# Side-chain swaps in a nanobody against a Bacillota carrier domain-containing protein

The target was a carrier domain-containing protein from Bacillota.

Target sequence: MTIREAILQKIRGYQFVSAPVTGKSNLYTDLGFDSLSFVGLLFQIEEEYGITFGIMEMELCLQVDNLIAMTERKVREQDGNHD

Starting nanobody, numbered sequentially along the chain: QVQLVESGGGLVQPGGSLRLSCAASGFTISSAVLAWFRQAPGKEREGVSWLSRSGRRSTYVDSVKDRFTISRHNANNTVYLQMNMLKPEDTAIYYCAALDLSPGGSLGLAETYWGQGTQVTVSS

The predicted pose of the binder on its target:
């Protein structure tokens, strides 16, 4: 499963999400997330991929495409550094 | 039935300390992202601290960083907020919250739970 597919599946797994989830969706304004569920989603992604989101990066991740791209970038960055 | 029940609030002088407890039932806290929120009079509820499922990742709003510590005790199914160097601006109702990510629970659905709150008052 691609990172994109996995993140979309995680977002769709939140019980309050009833609108279609697209890359252009905003987690707060379009999908009903709040800071509990948003930080929870970020922690869930961190656990799955062994990555960490910085505080300034979290604000960029409210749009789904940005969250996916940030996750892809961080996974790529860890590949060669800690063998 | 899922329940979160906060306790440990009260009246404390500026500079003092309190430890809030949140007893959870109906789910296992190690399967959840745990959080504390607060609501001061006339303000919106705001997040204060968050703890990951593994317990190894925590984050805090800047105004409480280095003064508050979120933790948990899995055997008691209880989450805590240690509050040190309390200020009048920390006066609020404090709420325990959980985002339950249990594997195989609601077949991949994440569920949120909230407590009813405990009052913390910081005043001379």
């Amino acid at each position: 499963m691609t990172i994109r597919e996995a993140i979309l599946q995680k977002i769709r797994g939140y019980q309050f999400v009833s609108a279609p989830v697209t890359g252009k969706s905003n987690l707060y304004t379009d999908l009903g997330f709040d800071s509990l569920s948003f930080v929870g989603l970020l922690f869930q992604i961190e656990e799955e991929y062994g990555i960490t989101f910085g505080i300034m990066e979290m604000e960029l991740c409210l749009q789904v495409d940005n969250l996916i791209a940030m996750t892809e970038r961080k996974v790529r960055e860890q590949d060669g550094n800690h063998d | 039935q899922v329940q979160l029940v906060e306790s440990g609030g009260g009246l404390v002088q500026p500079g003092g300390s309190l430890r809030l407890s949140c007893a959870a039932s109906g789910f296992t806290i190690s399967s959840a992202v745990l959080a504390w929120f607060r609501q001061a009079p006339g303000k919106e509820r705001e997040g204060v601290s968050w703890l990951s499922r593994s317990g190894r990742r925590s984050t805090y709003v800047d105004s409480v960083k280095d003064r508050f510590t979120i933790s948990r005790h899995n055997a008691n199914n209880t989450v805590y907020l240690q509050m040190n160097m309390l200020k009048p601006e920390d006066t609020a109702i404090y709420y325990c919250a959980a985002l339950d990510l249990s594997p195989g629970g609601s077949l991949g659905l994440a569920e949120t739970y909230w407590g009813q709150g405990t009052q913390v008052t910081v005043s001379s």

All structures and binding changes were computed predictions, not laboratory measurements.

## L99I

L99I, in CDR3, left predicted affinity essentially unchanged. Leucine lay against target Y14, L36 and G40; isoleucine kept Y14 and L36 and traded G40 for S37. The site appeared to accept either hydrophobic isomer, and the starting design remained the parent sequence.

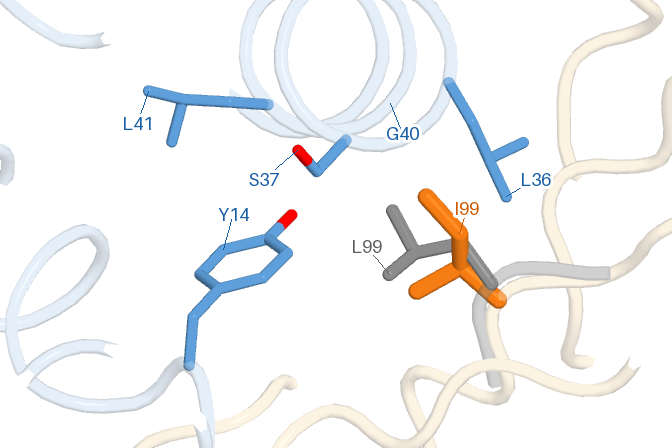
L99I beside target Y14, L36, S37 and G40, with the old side chain gray, the new one orange and target residues blue. Only one of the repeated predictions is pictured each time, with dashes for its possible hydrogen bonds; some don't hold up in repeat predictions, and the text doesn't count them.

## S106T

The CDR3 swap S106T was expected neither to help nor to hurt. Neither residue made lasting contact with the target, so the added methyl group probably had nothing to engage. Serine was retained.

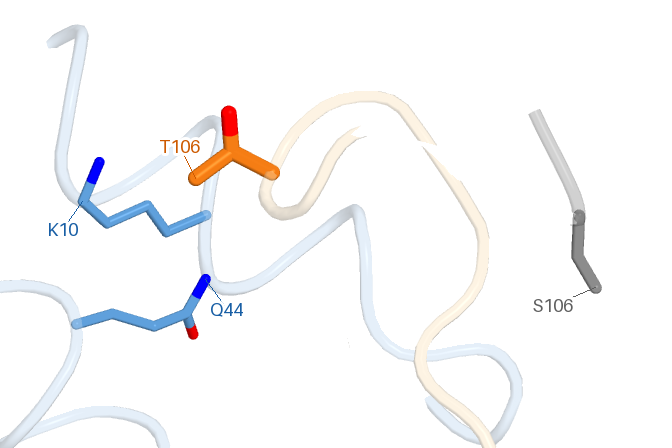
S106T with target K10 and Q44, the old binder overlaid on the new pose.

## L51F/L99W/E111H

L51F/L99W/E111H was predicted to destabilize the complex severely and was discarded. In the parent sequence, L51 (CDR2) and E111 (CDR3) only grazed target F43 and Q15, respectively. The candidate could not be placed reliably. Tryptophan may have crowded the site around target Y14 and L36, but no swap could be singled out.

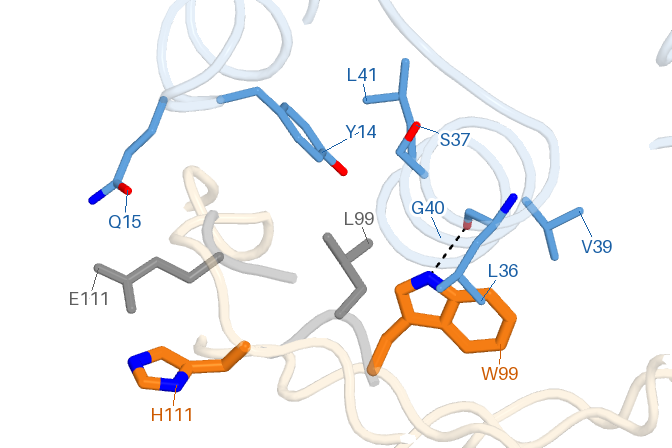
L99W and E111H near target Y14, Q15, L36 and G40.

## L51Y/A110P/T112D

Predicted affinity decreased sharply with L51Y/A110P/T112D, which was also dropped. In CDR3, A110 had touched target Y14 and formed a backbone hydrogen bond with G13, while T112 had rested against target L36. The candidate's binding mode was too uncertain to show which swap was responsible.

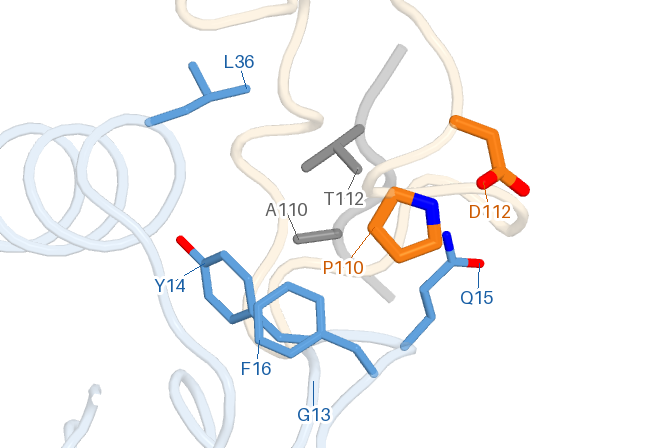
A110P and T112D overlaid on the earlier pose, near target G13, Y14 and L36.

## S54G

S54G, in CDR2, had no appreciable effect on predicted affinity. Serine and glycine both only brushed target E47, suggesting that the hydroxyl contributed little here. The parent sequence stayed the same.

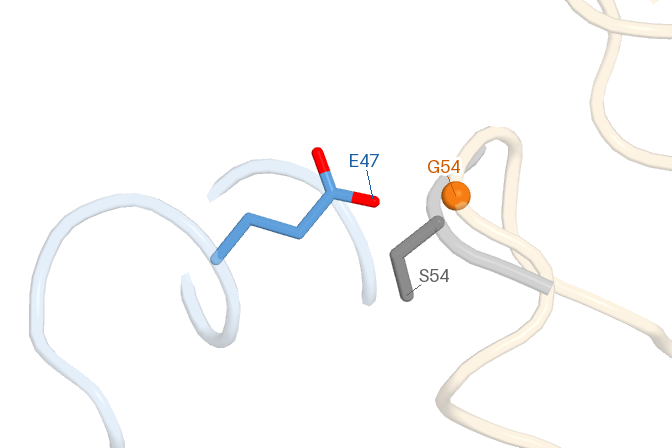
S54G beside target E47.

## T112R

T112R was expected to help and became the parent sequence. Threonine had reached only target L36. Arginine kept that contact, extended to F16, formed a salt bridge with D34 and hydrogen-bonded to the G32 backbone. Its long, positively charged side chain apparently suited this acidic target loop.

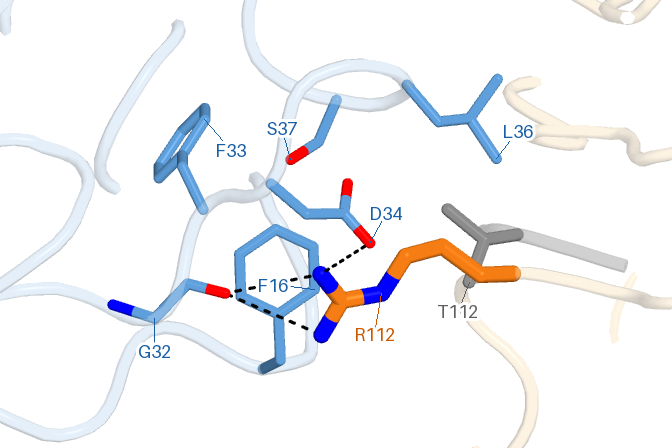
T112R with target F16, G32, D34 and L36.

## L99Y

With L99Y, predicted affinity decreased, so leucine stayed. Tyrosine kept target L36 and S37 and added F16 and G40, but lost Y14. The bulky ring may have fitted less well than an aliphatic chain, despite its wider reach.

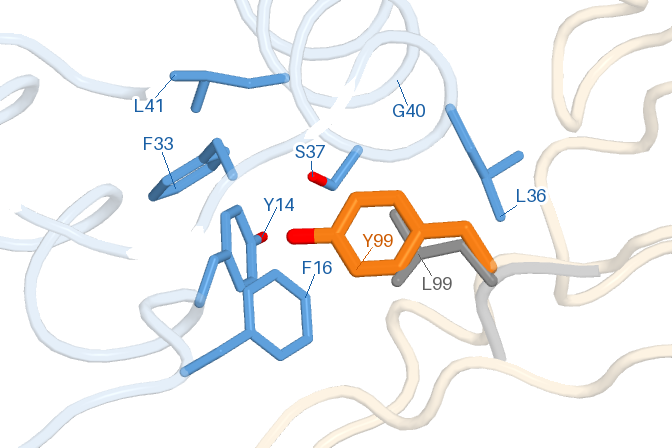
L99Y among target Y14, F16, L36, S37 and G40.

## S52I

The CDR2 swap S52I was expected to hurt substantially and was rejected. Serine had touched target F43 and hydrogen-bonded to E47; isoleucine touched both but could not form that bond. Binder W50 and R57 also lost their hydrogen bonds to the backbone of target S35 and F53, suggesting that the added bulk displaced CDR2.

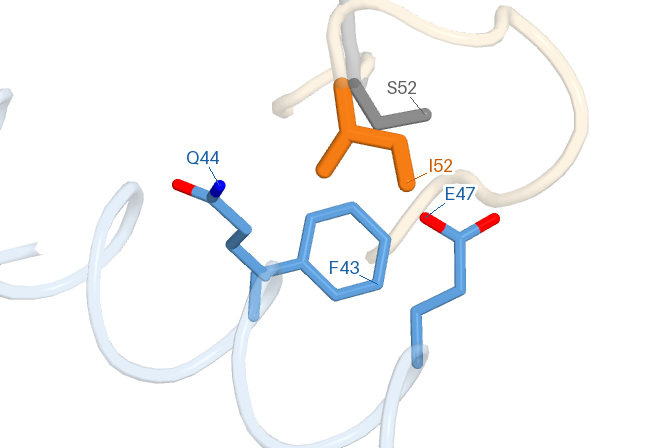
S52I with target F43, Q44 and E47, the old binder overlaid on the new pose.

## A110P

A110P alone was predicted to stabilize the complex and was carried forward. In the parent sequence, alanine now only skimmed target Q15, whereas proline settled against Y14 and F16. Its ring probably offered these aromatics a nonpolar surface while stiffening CDR3. The earlier loss with L51Y/A110P/T112D was therefore unlikely to reflect proline alone.

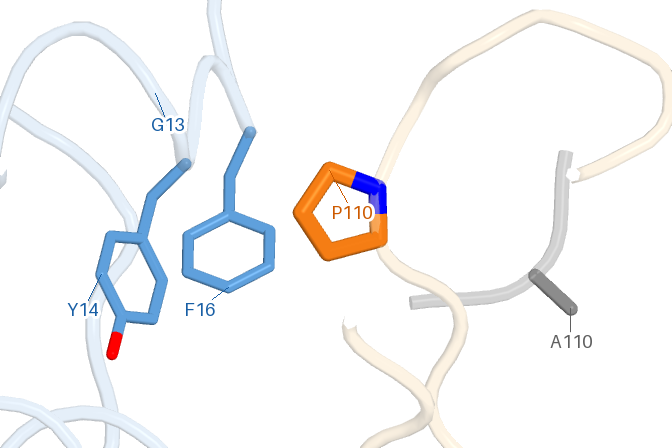
A110P with target G13, Y14 and F16, the old binder overlaid on the new pose.

## R57Y/L109S/R112S

R57Y/L109S/R112S produced a large decrease in predicted affinity and was not kept. In CDR2, Y57 still lay against target F43, E46 and E47 but lacked arginine's salt bridge to E46. In CDR3, S112 gave up target G32, D34 and F16, while S109 gained a hydrogen bond to the target G13 backbone. Losing both salt bridges was a plausible cause, although the swaps were not separated.

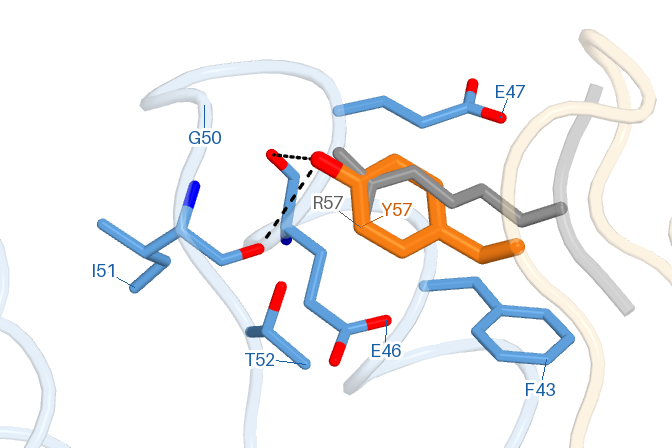
R57Y beside target F43, E46, E47 and I51.

## L99V

L99V was predicted to destabilize the complex strongly, and leucine was retained. The shorter valine kept target F16, L36 and S37 but no longer reached Y14. Tyrosine had also lost Y14, while the tolerated isoleucine had kept it, suggesting that this contact mattered.

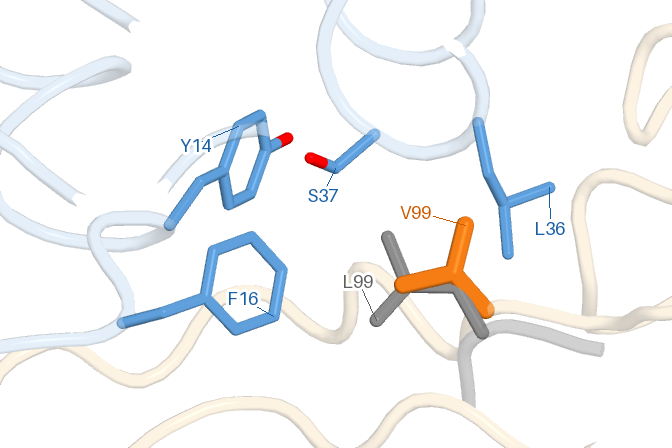
L99V with target Y14, F16, L36 and S37.

## S52T

Predicted affinity decreased steeply with S52T, which was set aside. Threonine still touched target F43 but, despite its hydroxyl, lost the hydrogen bond to E47. Together with S52I, this suggested too little room for a β-branched side chain.

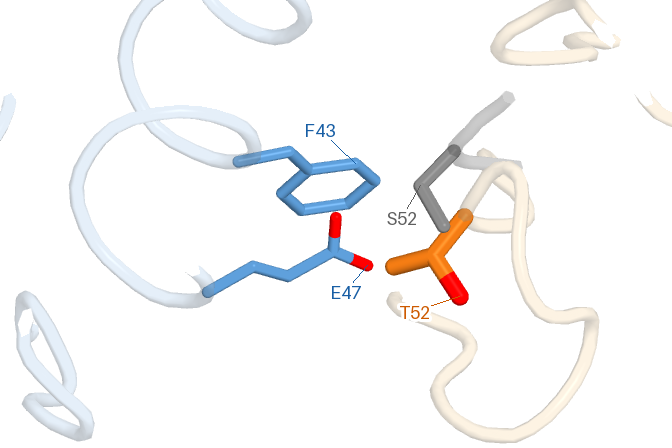
S52T beside target F43 and E47.

## S58W

S58W, in CDR2, was expected to hurt and was not adopted. Both residues made only marginal contact with target F43, so the large ring added no useful surface. Binder V33, in CDR1, lost target L36, but the contacts did not clearly explain the result.

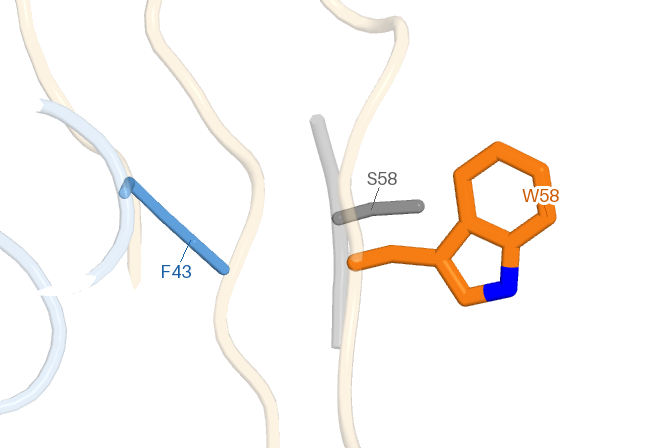
S58W near target F43.

## S58T/L109G/P110A

The candidate S58T/L109G/P110A was predicted to destabilize the complex, leaving the parent sequence in place. Positions 58 and 109 remained at the fringe of the interface. A110 kept target Y14 and gained a backbone hydrogen bond with Q15, but lost F16. Removing proline and adding glycine may have loosened CDR3, though no swap was isolated.

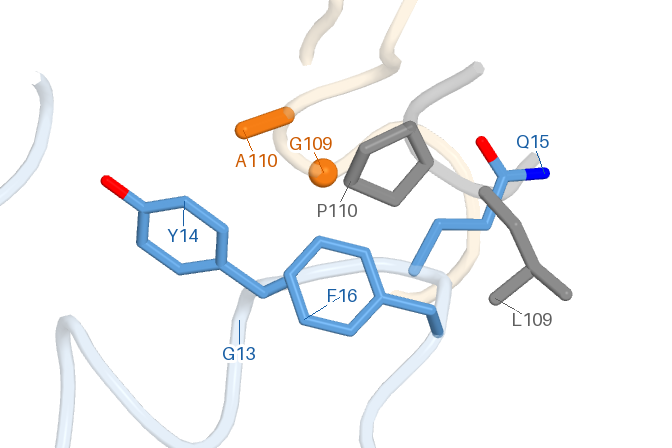
L109G and P110A with target G13, Y14, Q15 and F16.

## S58G

S58G decreased predicted affinity, so serine stayed. Glycine lost the faint contact with target F43, and neighboring binder R57 lay less closely against target E46 and E47. Since both larger and smaller replacements fared worse, serine may have supported the local shape of CDR2.

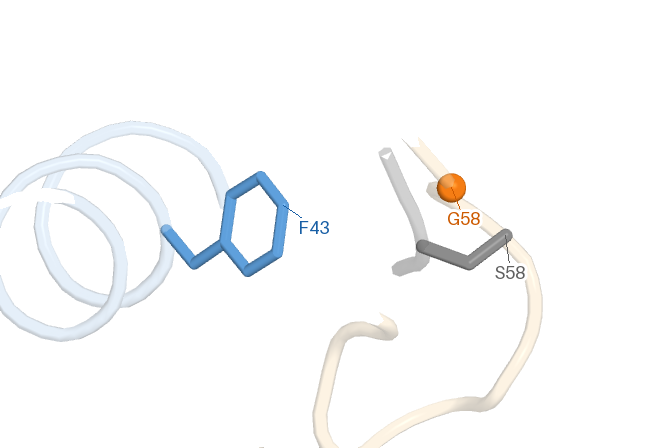
S58G near target F43.

## R53S/L109A/E111K

Predicted affinity increased with R53S/L109A/E111K, which became the parent sequence. A109 sat against target Q15, which leucine had only grazed. Positions 53 (CDR2) and 111 had no persistent target contact before or after. Binder R57 regained its hydrogen bond to the target F53 backbone, and binder R112 regained target L36. Both changes had also appeared in poorer candidates, so the contacts did not fully explain the gain, and no single swap could be credited.

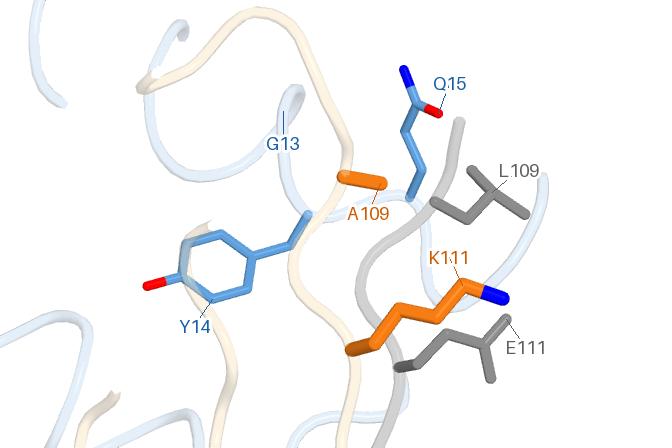
L109A and E111K near target G13, Y14 and Q15.

## P110S

P110S was expected to hurt, and proline was kept. Serine preserved the contact with target Y14 and added a hydrogen bond to the Q15 backbone. As with alanine, such a bond apparently did not make up for proline's rigidity and nonpolar ring.

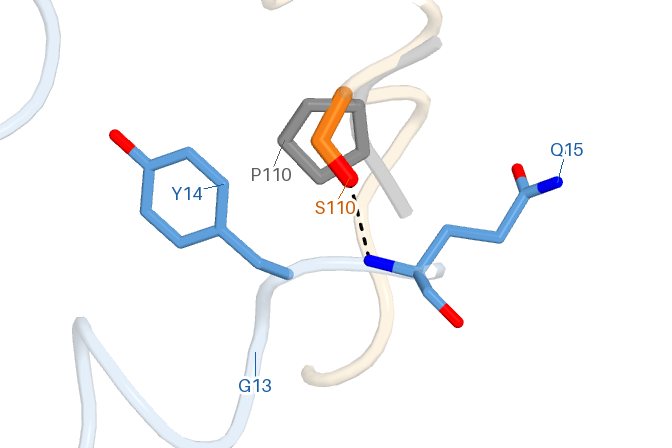
P110S with target G13, Y14 and Q15.

## Final design and target preferences

The best design carried R53S/L109A/A110P/E111K/T112R. Its interface was confidently modelled, and its predicted affinity was far higher than that of the starting nanobody.

Final sequence: QVQLVESGGGLVQPGGSLRLSCAASGFTISSAVLAWFRQAPGKEREGVSWLSSSGRRSTYVDSVKDRFTISRHNANNTVYLQMNMLKPEDTAIYYCAALDLSPGGSLGAPKRYWGQGTQVTVSS

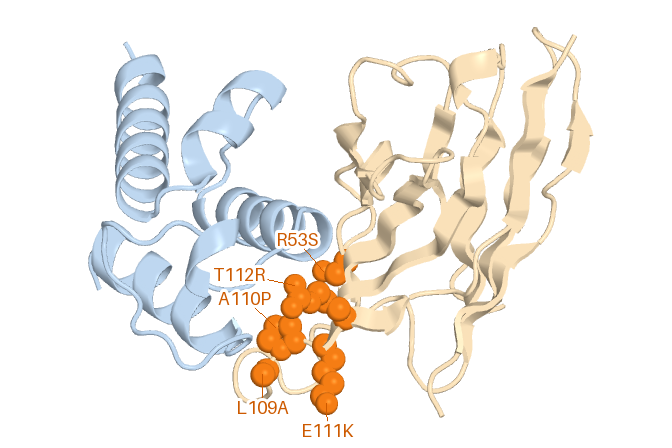
The final complex, with the target pale blue, the binder pale orange and side chains that differ from the start as orange spheres.

On the CDR3 side, the predictions favored a medium-sized aliphatic residue at 99, leucine or isoleucine, reaching target Y14 and L36. They also favored proline at 110 against target Y14, and arginine at 112 paired with target D34 and the G32 backbone.

On the CDR2 side, they favored serine at 52 beside target F43, and serine at 58. The final model also held the aromatic W50 against target S35, V39 and F43, and the positively charged R57 in a salt bridge with target E46, while S54 supplied the hydrogen bond to target E47. Binder V33, framework F37 and L101 covered target G40, L36 and Q44, respectively. These three positions and W50 were never varied, and R57 only in combination, so their requirements were less certain.

The predictions disfavored β-branched residues at 52, valine or tyrosine at 99, tryptophan or glycine at 58, alanine or serine at 110, and a combination that removed both salt-bridging arginines. Shape and well-placed charge appeared to matter more than added bulk or extra hydrogen bonds.